# Editing a nanobody against a RelE/StbE family toxin

The starting design is a nanobody (VHH) modelled against an addiction module toxin of the RelE/StbE family from the Microgenomates group, or possibly one domain of it. All structures and outcomes here are computed, and only experiments could confirm them.

Target: MDKKFEVYTLKKIDKHLNRIHPNDKKRILGYFVKLYDSPFPKGFDIIKLEGTINSFRARIGKVRIIYTVNYKQKEIIIIKVKYRKNAYRN

Starting binder: QVQLQESGGGLVQAGGSLRLSCAASGSIDSFWRMGWYRQAPGKQRELVAVILDEATSYADSVKGRFTISRDNAKNTVYLQMDSLRPEDTAVYYCNARRIESPAGSYWGQGTQVTVSS

Computed backbone of the complex, before any changes:
């Protein structure tokens, strides 16, 4: 049977998630669960970050998520969670 | 620091239902990833279902038949198993882990589910 990815965050990410609006936090945690099935879930704006080894940026509504993929160990590490700068413009 | 106790396993005929419970000894918040795994004799332990906050994912072999849920007030995670098949026979383990790294993983002792023809 194919193994799912394990998904982890860096320690500071939990602190950031507690400061994010509840609806956005719900969407972010939902995205983490989708990453168990695939590092590139369908229906999301995901790009590979140039100059990095297996790092990607996904846009989840007003929030950007940056994560790394370790294919050998089947691990995904969430490195950053940030509101987009444009999210504060009306 | 988290202790997990499974219950609800047993013997059931194919097509039947069981509901497994996993009671946690500590507070489990939305940053705790809870999951059910199973291991049949002679096979590797496999993931059955995960829940993080309200989001869920399932192994393909159980989609549409099994439902994971959590009751934060009771500090308990459930696995509703419907339309059971003999190939679902296994020891079922509850697993808890914080999503942050580094993090320890906590396992229950397991509960046996046996599905007869």
């Amino acid at each position: 049977m194919d193994k799912k990815f394990e998904v982890y965050t860096l320690k500071k990410i939990d602190k950031h998630l507690n400061r994010i609006h509840p609806n956005d936090k719900k969407r972010i945690l939902g995205y983490f669960v989708k990453l168990y099935d695939s590092p590139f879930p369908k229906g999301f704006d995901i790009i590979k970050l140039e100059g990095t080894i297996n790092s990607f940026r996904a846009r989840i509504g007003k929030v950007r998520i940056i994560y790394t993929v370790n294919y050998k160990q089947k691990e995904i590490i969430i490195i950053k969670v940030k509101y987009r700068k444009n999210a504060y413009r009306n | 620091q988290v202790q997990l106790q499974e219950s609800g396993g047993g013997l059931v005929q194919a097509g039947g239902s069981l509901r497994l419970s996993c009671a946690a000894s500590g507070s489990i918040d939305s940053f705790w990833r809870m999951g059910w795994y199973r291991q049949a004799p002679g096979k590797q332990r496999e993931l059955v279902a995960v829940i993080l906050d309200e989001a869920t994912s399932y192994a393909d072999s159980v989609k549409g038949r099994f439902t994971i849920s959590r009751d934060n007030a009771k500090n308990t995670v459930y696995l509703q198993m419907d339309s059971l098949r003999p190939e679902d026979t296994a020891v079922y383990y509850c697993n808890a882990r914080r999503i942050e790294s580094p993090a320890g993983s906590y396992w229950g002792q397991g509960t046996q589910v046996t599905v007869s023809s």

Numbering is sequential along each chain, with no antibody scheme. The binder's CDR3 runs along the target strand holding E6 to T9, while CDR1 and CDR2 lie against its helices. Every edit is to the binder, and the partners named are the target's. Each trial starts from the baseline, the best design so far.

## Trial 1: F31L, E54D, A55L

F31 packs against target D14, L17, N18 and K25, E54 pairs with K26, and A55 touches V33. What happens when all three change size?

Result: The variant ranks far worse. With no reliable pose, contacts cannot explain why.

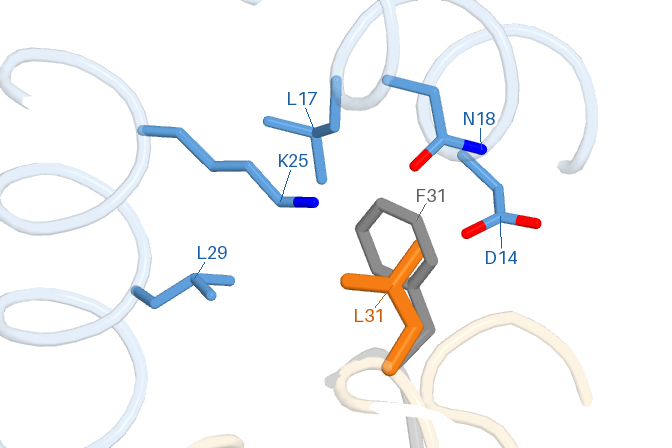
F31L beside target D14, L17, N18 and K25, with the old side chain gray, the new orange and the target blue. Dashes in these pictures mark polar contacts in a single prediction; the description keeps to bonds found in a majority of the models.

## Trial 2: L52F, A59W, R97M

L52 rests on target L29, F32 and V33, and A59 grazes K4. R97 pairs with E6, packs on Y8 and hydrogen-bonds to Y36 and the V7 backbone. How do these hydrophobic replacements fare?

Result: The calculation strongly disfavors them, and the pose is uncertain. Methionine cannot reproduce arginine's polar bonds, one possible cause.

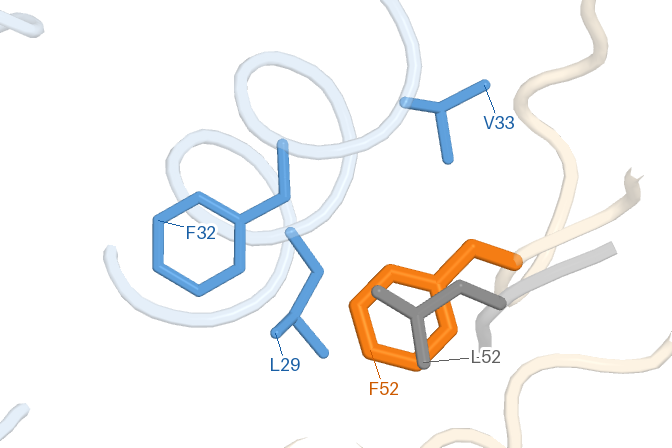
L52F with target L29, F32 and V33.

## Trial 3: D53E

D53 in CDR2 lies against target L29. Does an extra methylene matter?

Result: Predicted affinity is lower. E53 still touches L29, but binder S30, L52 and I99 lose contacts with target K25, V33 and F32, respectively, suggesting a shifted fit.

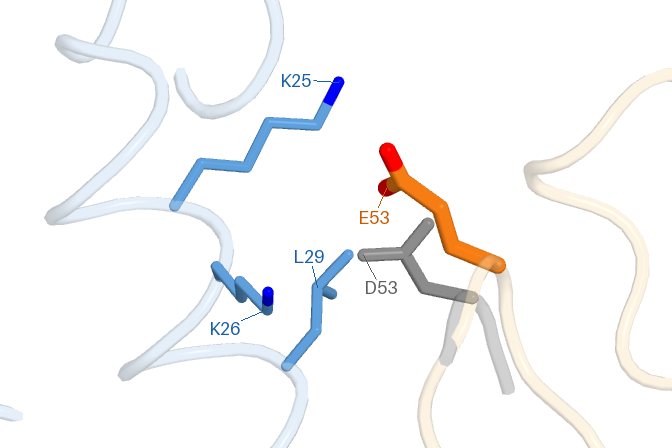
D53E with target K25, K26 and L29.

## Trial 4: F31L, D53W, E100D

F31 covers the target helix around L17, D53 touches L29, and E100 meets K11 near the like-charged D14. What follows from shrinking two and enlarging one?

Result: A much weaker binder is expected. No dependable pose emerges to show the cause.

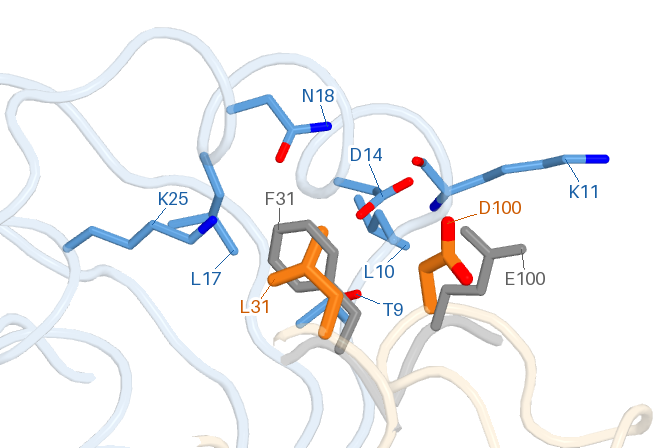
F31L and E100D with target K11, D14, L17 and K25.

## Trial 5: F31Y, S57N, R97L

F31 packs around target L17, S57 hydrogen-bonds to D37, and R97 links E6, V7, Y8 and Y36. Can tyrosine, asparagine and leucine take over?

Result: This design is far inferior by the score and has no trustworthy pose. Losing R97's charge may contribute.

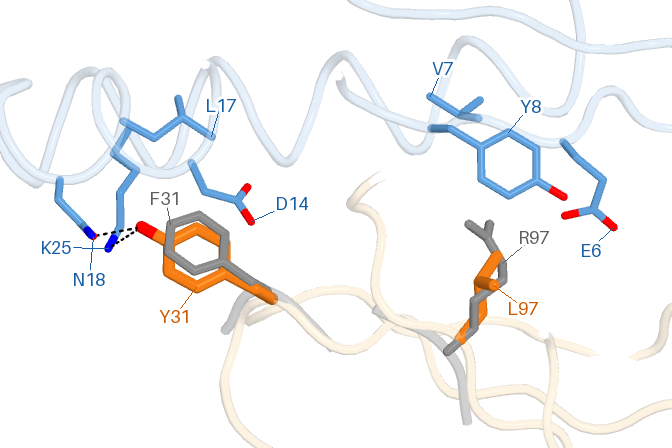
F31Y and R97L with target E6, Y8, L17 and K25.

## Trial 6: A55T, R97I, S101W

A55 touches target V33, R97 pairs with E6, and S101 lies on Y8 while bonding backbone to backbone with T9. How does this combination rank?

Result: It ranks far worse, with the pose unresolved. R97 is again a suspect, though not isolated.

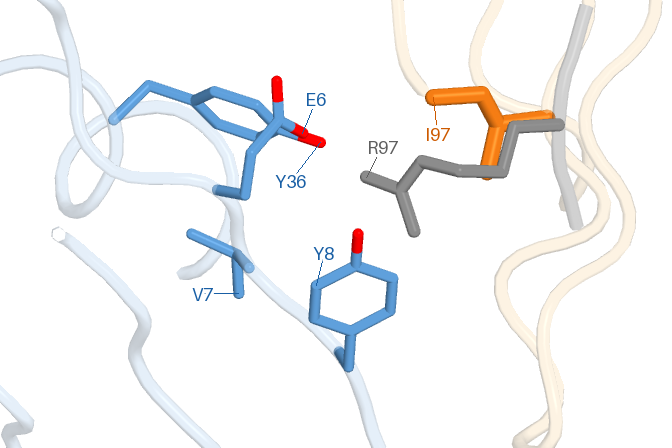
R97I, laid onto the earlier design's pose, with target E6, V7, Y8 and Y36.

## Trial 7: I99L, E100S

In CDR3, I99 bonds to the target's T9 backbone and packs on T9 and F32. E100 touches K11 near acidic D14. What do an isomer and a small neutral residue do?

Result: The calculation favors the pair, which enters the baseline. L99 keeps the old contacts, and S100 hydrogen-bonds to D14 and, through backbone, to T9, although binder S30 loses its bond to K25. Relief of charge repulsion is plausible, but neither edit is tested alone.

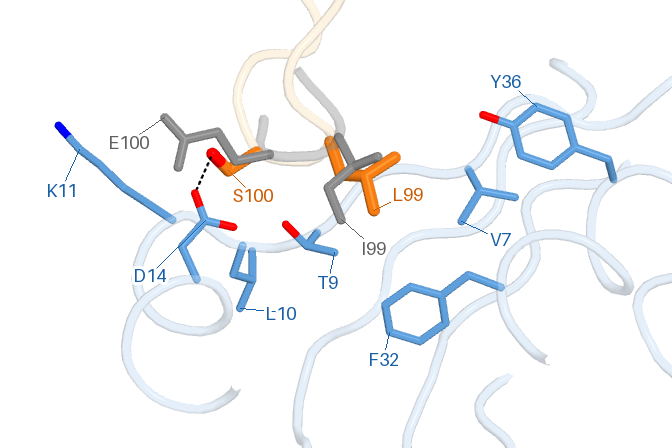
I99L and E100S with target T9, K11, D14 and F32.

## Trial 8: D53E, L99I

D53 touches target L29, and L99 meets T9 and F32. What if one lengthens and the other reverts?

Result: Predicted affinity drops. Both keep their contacts, but binder S100 loses its backbone bond to T9. D53E is disfavored alone, so L99I's share is unclear.

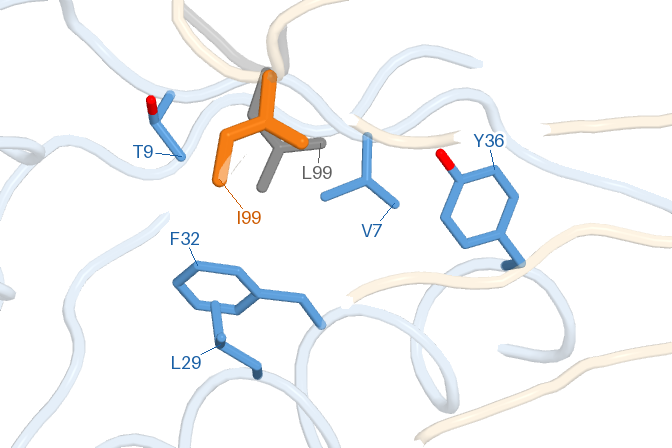
L99I with target T9, F32 and Y36.

## Trial 9: S30I

S30 in CDR1 only brushes target K25 and L29. Does a hydrophobic side chain make a difference?

Result: The ranking is essentially unchanged, and S30 stays. I30 packs against L29, so an added contact need not bring a gain.

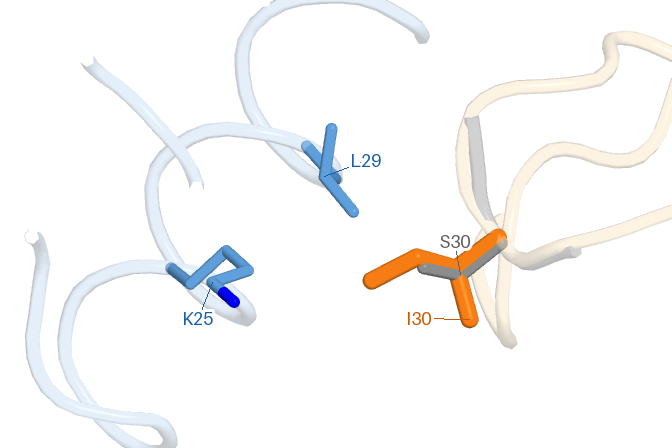
S30I with target K25 and L29.

## Trial 10: R98G, L99P

R98 forms a salt bridge with target D14, and L99 bonds to the T9 backbone. How does CDR3 respond to glycine and proline?

Result: The variant is strongly disfavored by the calculation and cannot be placed reliably. Glycine removes the charge and proline lacks a backbone NH, so either could undo the loop's hold.

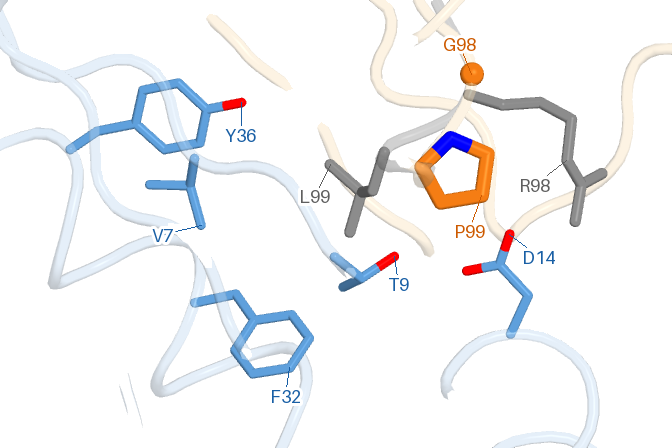
R98G and L99P with target T9, D14 and F32.

## Trial 11: L52I, R97F, L99W

L52 and L99 both touch target F32, while R97 joins E6, V7, Y8 and Y36. What do isoleucine and two aromatics offer?

Result: A weaker binder is expected. I52 misses F32, F97 keeps only Y8, and W99 merely skims Y8 and T9. Binder L47 gains Y36 and D53 loses L29. Added bulk apparently cannot replace the lost bonds and fit.

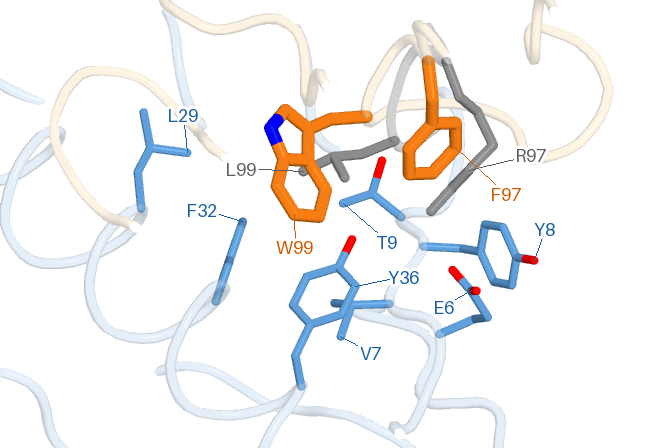
R97F and L99W with target E6, Y8, T9 and F32.

## Trial 12: S57T

S57 in CDR2 hydrogen-bonds to target D37. What does one more methyl group do?

Result: Predicted affinity is higher, and T57 joins the baseline. It keeps the D37 bond and adds packing on V33 and Y36, probably because the methyl reaches that surface while the hydroxyl stays in place.

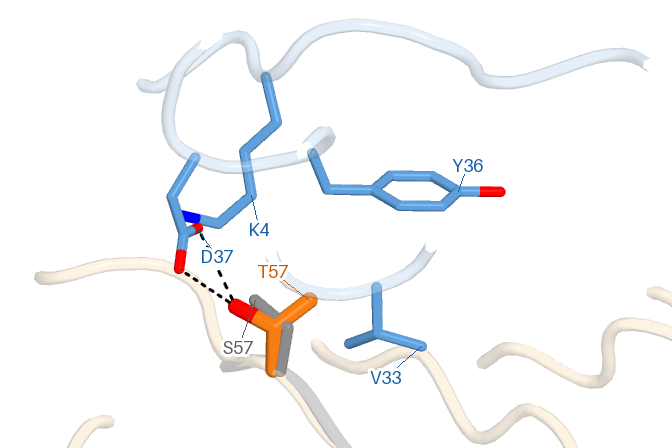
S57T with target V33, Y36 and D37.

## Trial 13: F31D, S101I, P102S

F31 now packs on target L17, N18 and K25, S101 has no stable partner, and P102 rests on Y8. What comes of redistributing polar and hydrophobic groups?

Result: The design is superior by the score, and all three edits carry forward. D31 pairs with K25, I101 packs on Y8 and I77 and bonds to the T9 backbone, and S102 grazes K11. Binder S100 trades its hydrogen bonds for packing on D14, and D60 is no longer near the target's like-charged D2. Any of these could contribute.

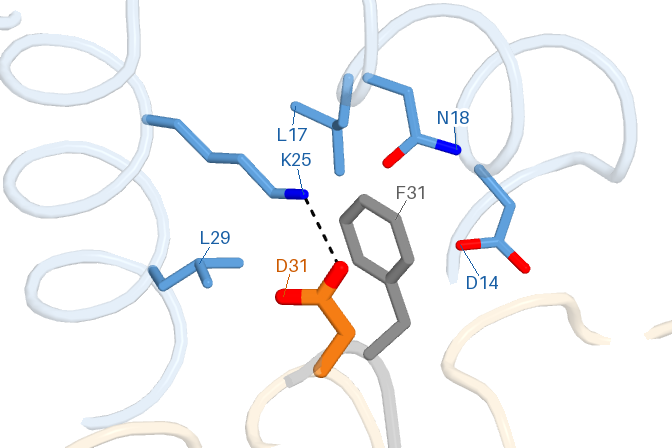
F31D with target L17, N18 and K25.

## Trial 14: R33G, L52Y, S102T

R33 pairs with target E6, L52 covers L29, F32 and V33, and S102 skims K11. How does the interface take these edits?

Result: It ranks far worse. G33 has no steady partner, Y52 sits on V33 and Y36, and T102 still skims K11. The lost salt bridge and altered packing probably outweigh binder S100's regained backbone bond to T9.

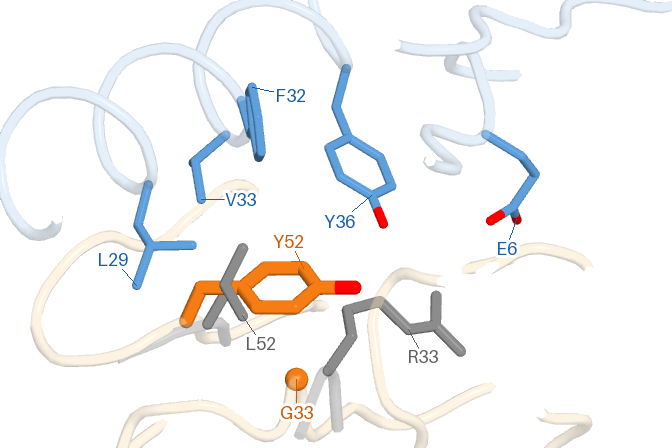
R33G and L52Y with target E6, L29, F32, V33 and Y36.

## Trial 15: E54P

E54 forms a salt bridge with target K26. What does a rigid, uncharged residue do here?

Result: The calculation disfavors it. P54 hardly reaches K26, and binder D53 loses its own bridge to K26 while L52 leaves F32. Proline probably reshapes the loop besides removing a charge.

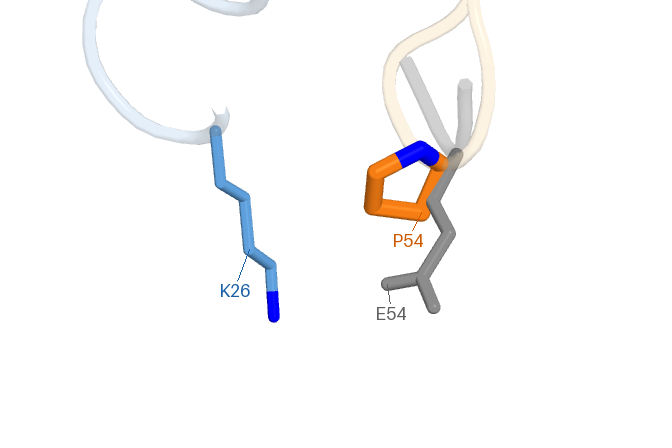
E54P with target K26.

## Trial 16: V50I, A55I, I101W

V50 touches target Y36, A55 touches V33, and I101 meets Y8, T9 and I77. What happens when each grows?

Result: Predicted affinity is much lower. I50 keeps Y36, I55 spreads onto L29 and G30, and W101 exchanges I77 for E75, while binder L52 loses F32. Crowding is a possible explanation.

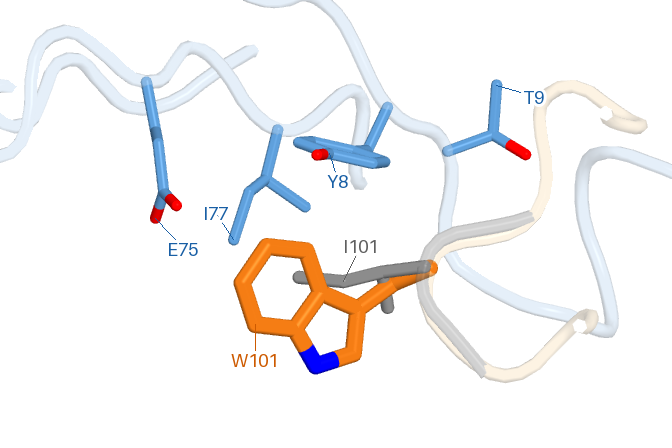
I101W with target Y8, T9, E75 and I77.

## Trial 17: T57Y, S100R

T57 packs on target V33 and Y36 and bonds to D37, and S100 touches D14. How do tyrosine and arginine compare?

Result: The pair is inferior by the score. R100 gains a D14 salt bridge, K11 packing and a backbone bond to T9. However, Y57 loses V33 and the D37 hydrogen bond and reaches K4, which binder L47 and Y58 release. Binder D60 also nears acidic D37. These costs may dominate.

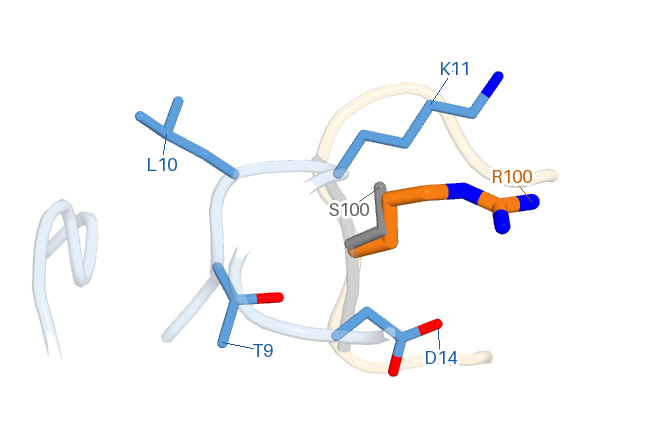
S100R with target T9, K11 and D14.

## Trial 18: R33K, L52E, L99I

R33 pairs with target E6, L52 covers the patch around F32, and L99 meets T9 and F32. What do two conservative swaps and a new acid produce?

Result: The design is expected to bind far more weakly, and no reliable pose is found. A charge against that hydrophobic patch is a plausible culprit.

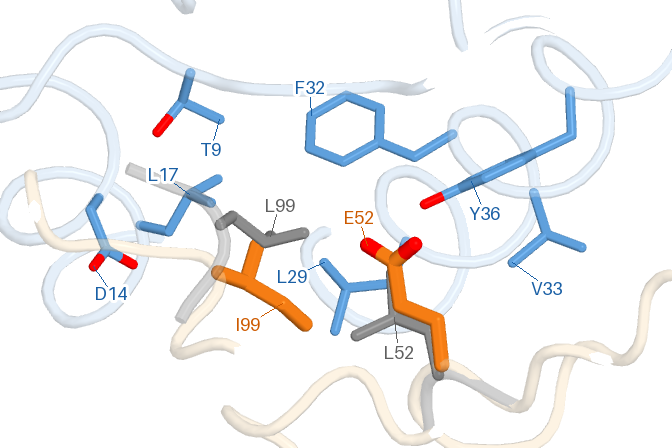
L52E and L99I, laid onto the earlier design's pose, with target T9, L29, F32 and V33.

## Trial 19: D31T, R98S

D31 pairs with target K25, and R98 with D14. Can hydroxyl groups stand in for charges?

Result: The variant ranks worse. T31 only brushes K25, S98 has no steady partner, and binder S100 leaves D14. The missing salt bridges are the likely reason.

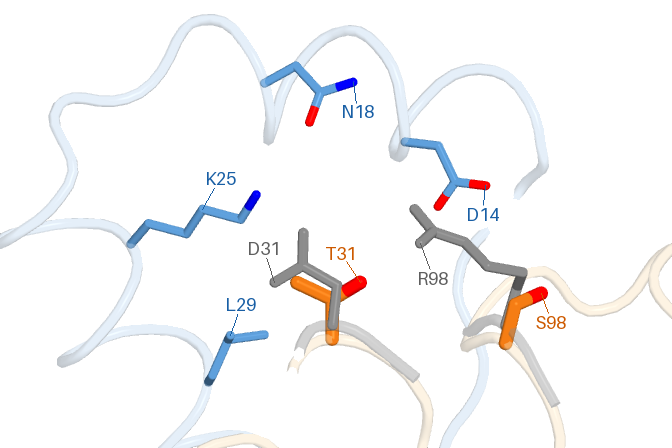
D31T and R98S with target D14 and K25.

## The final design

The best design comes from trial 13 and carries F31D, S57T, I99L, E100S, S101I and P102S. It ranks far better than the start, with a confidently predicted interface.

Final binder: QVQLQESGGGLVQAGGSLRLSCAASGSIDSDWRMGWYRQAPGKQRELVAVILDEATTYADSVKGRFTISRDNAKNTVYLQMDSLRPEDTAVYYCNARRLSISAGSYWGQGTQVTVSS

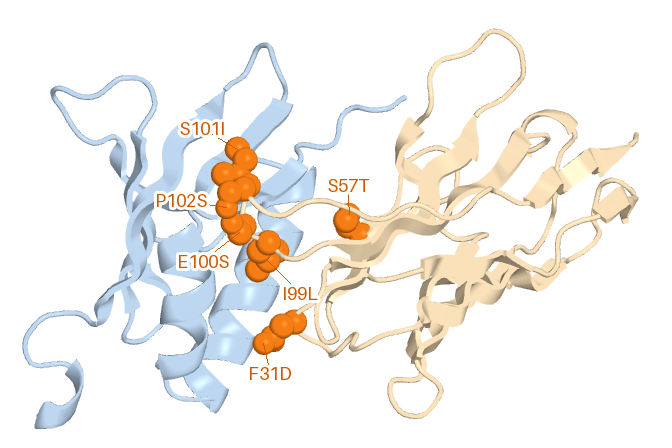
The final complex, target pale blue and binder pale orange, with side chains that differ from the start as orange spheres.

## What this target wants

The predictions favor complementary charges: binder R33 and R97 for target E6, R98 for D14, D31 for K25, and D53 and E54 for K26. They also favor CDR3 backbone bonds to target T9, with L99 against F32 and I101 against Y8 and I77. On the target helix spanning L29 to D37, modest side chains suit the models: binder V50, L52, A55 and T57, the last combining packing with a hydrogen bond. Position 100 does well with a small neutral residue.

The predictions argue against lengthening D53 or putting proline at 54. Replacing R97 or L52, putting proline at 99 and enlarging several packing residues at once also fare badly, though that evidence comes only from combined edits.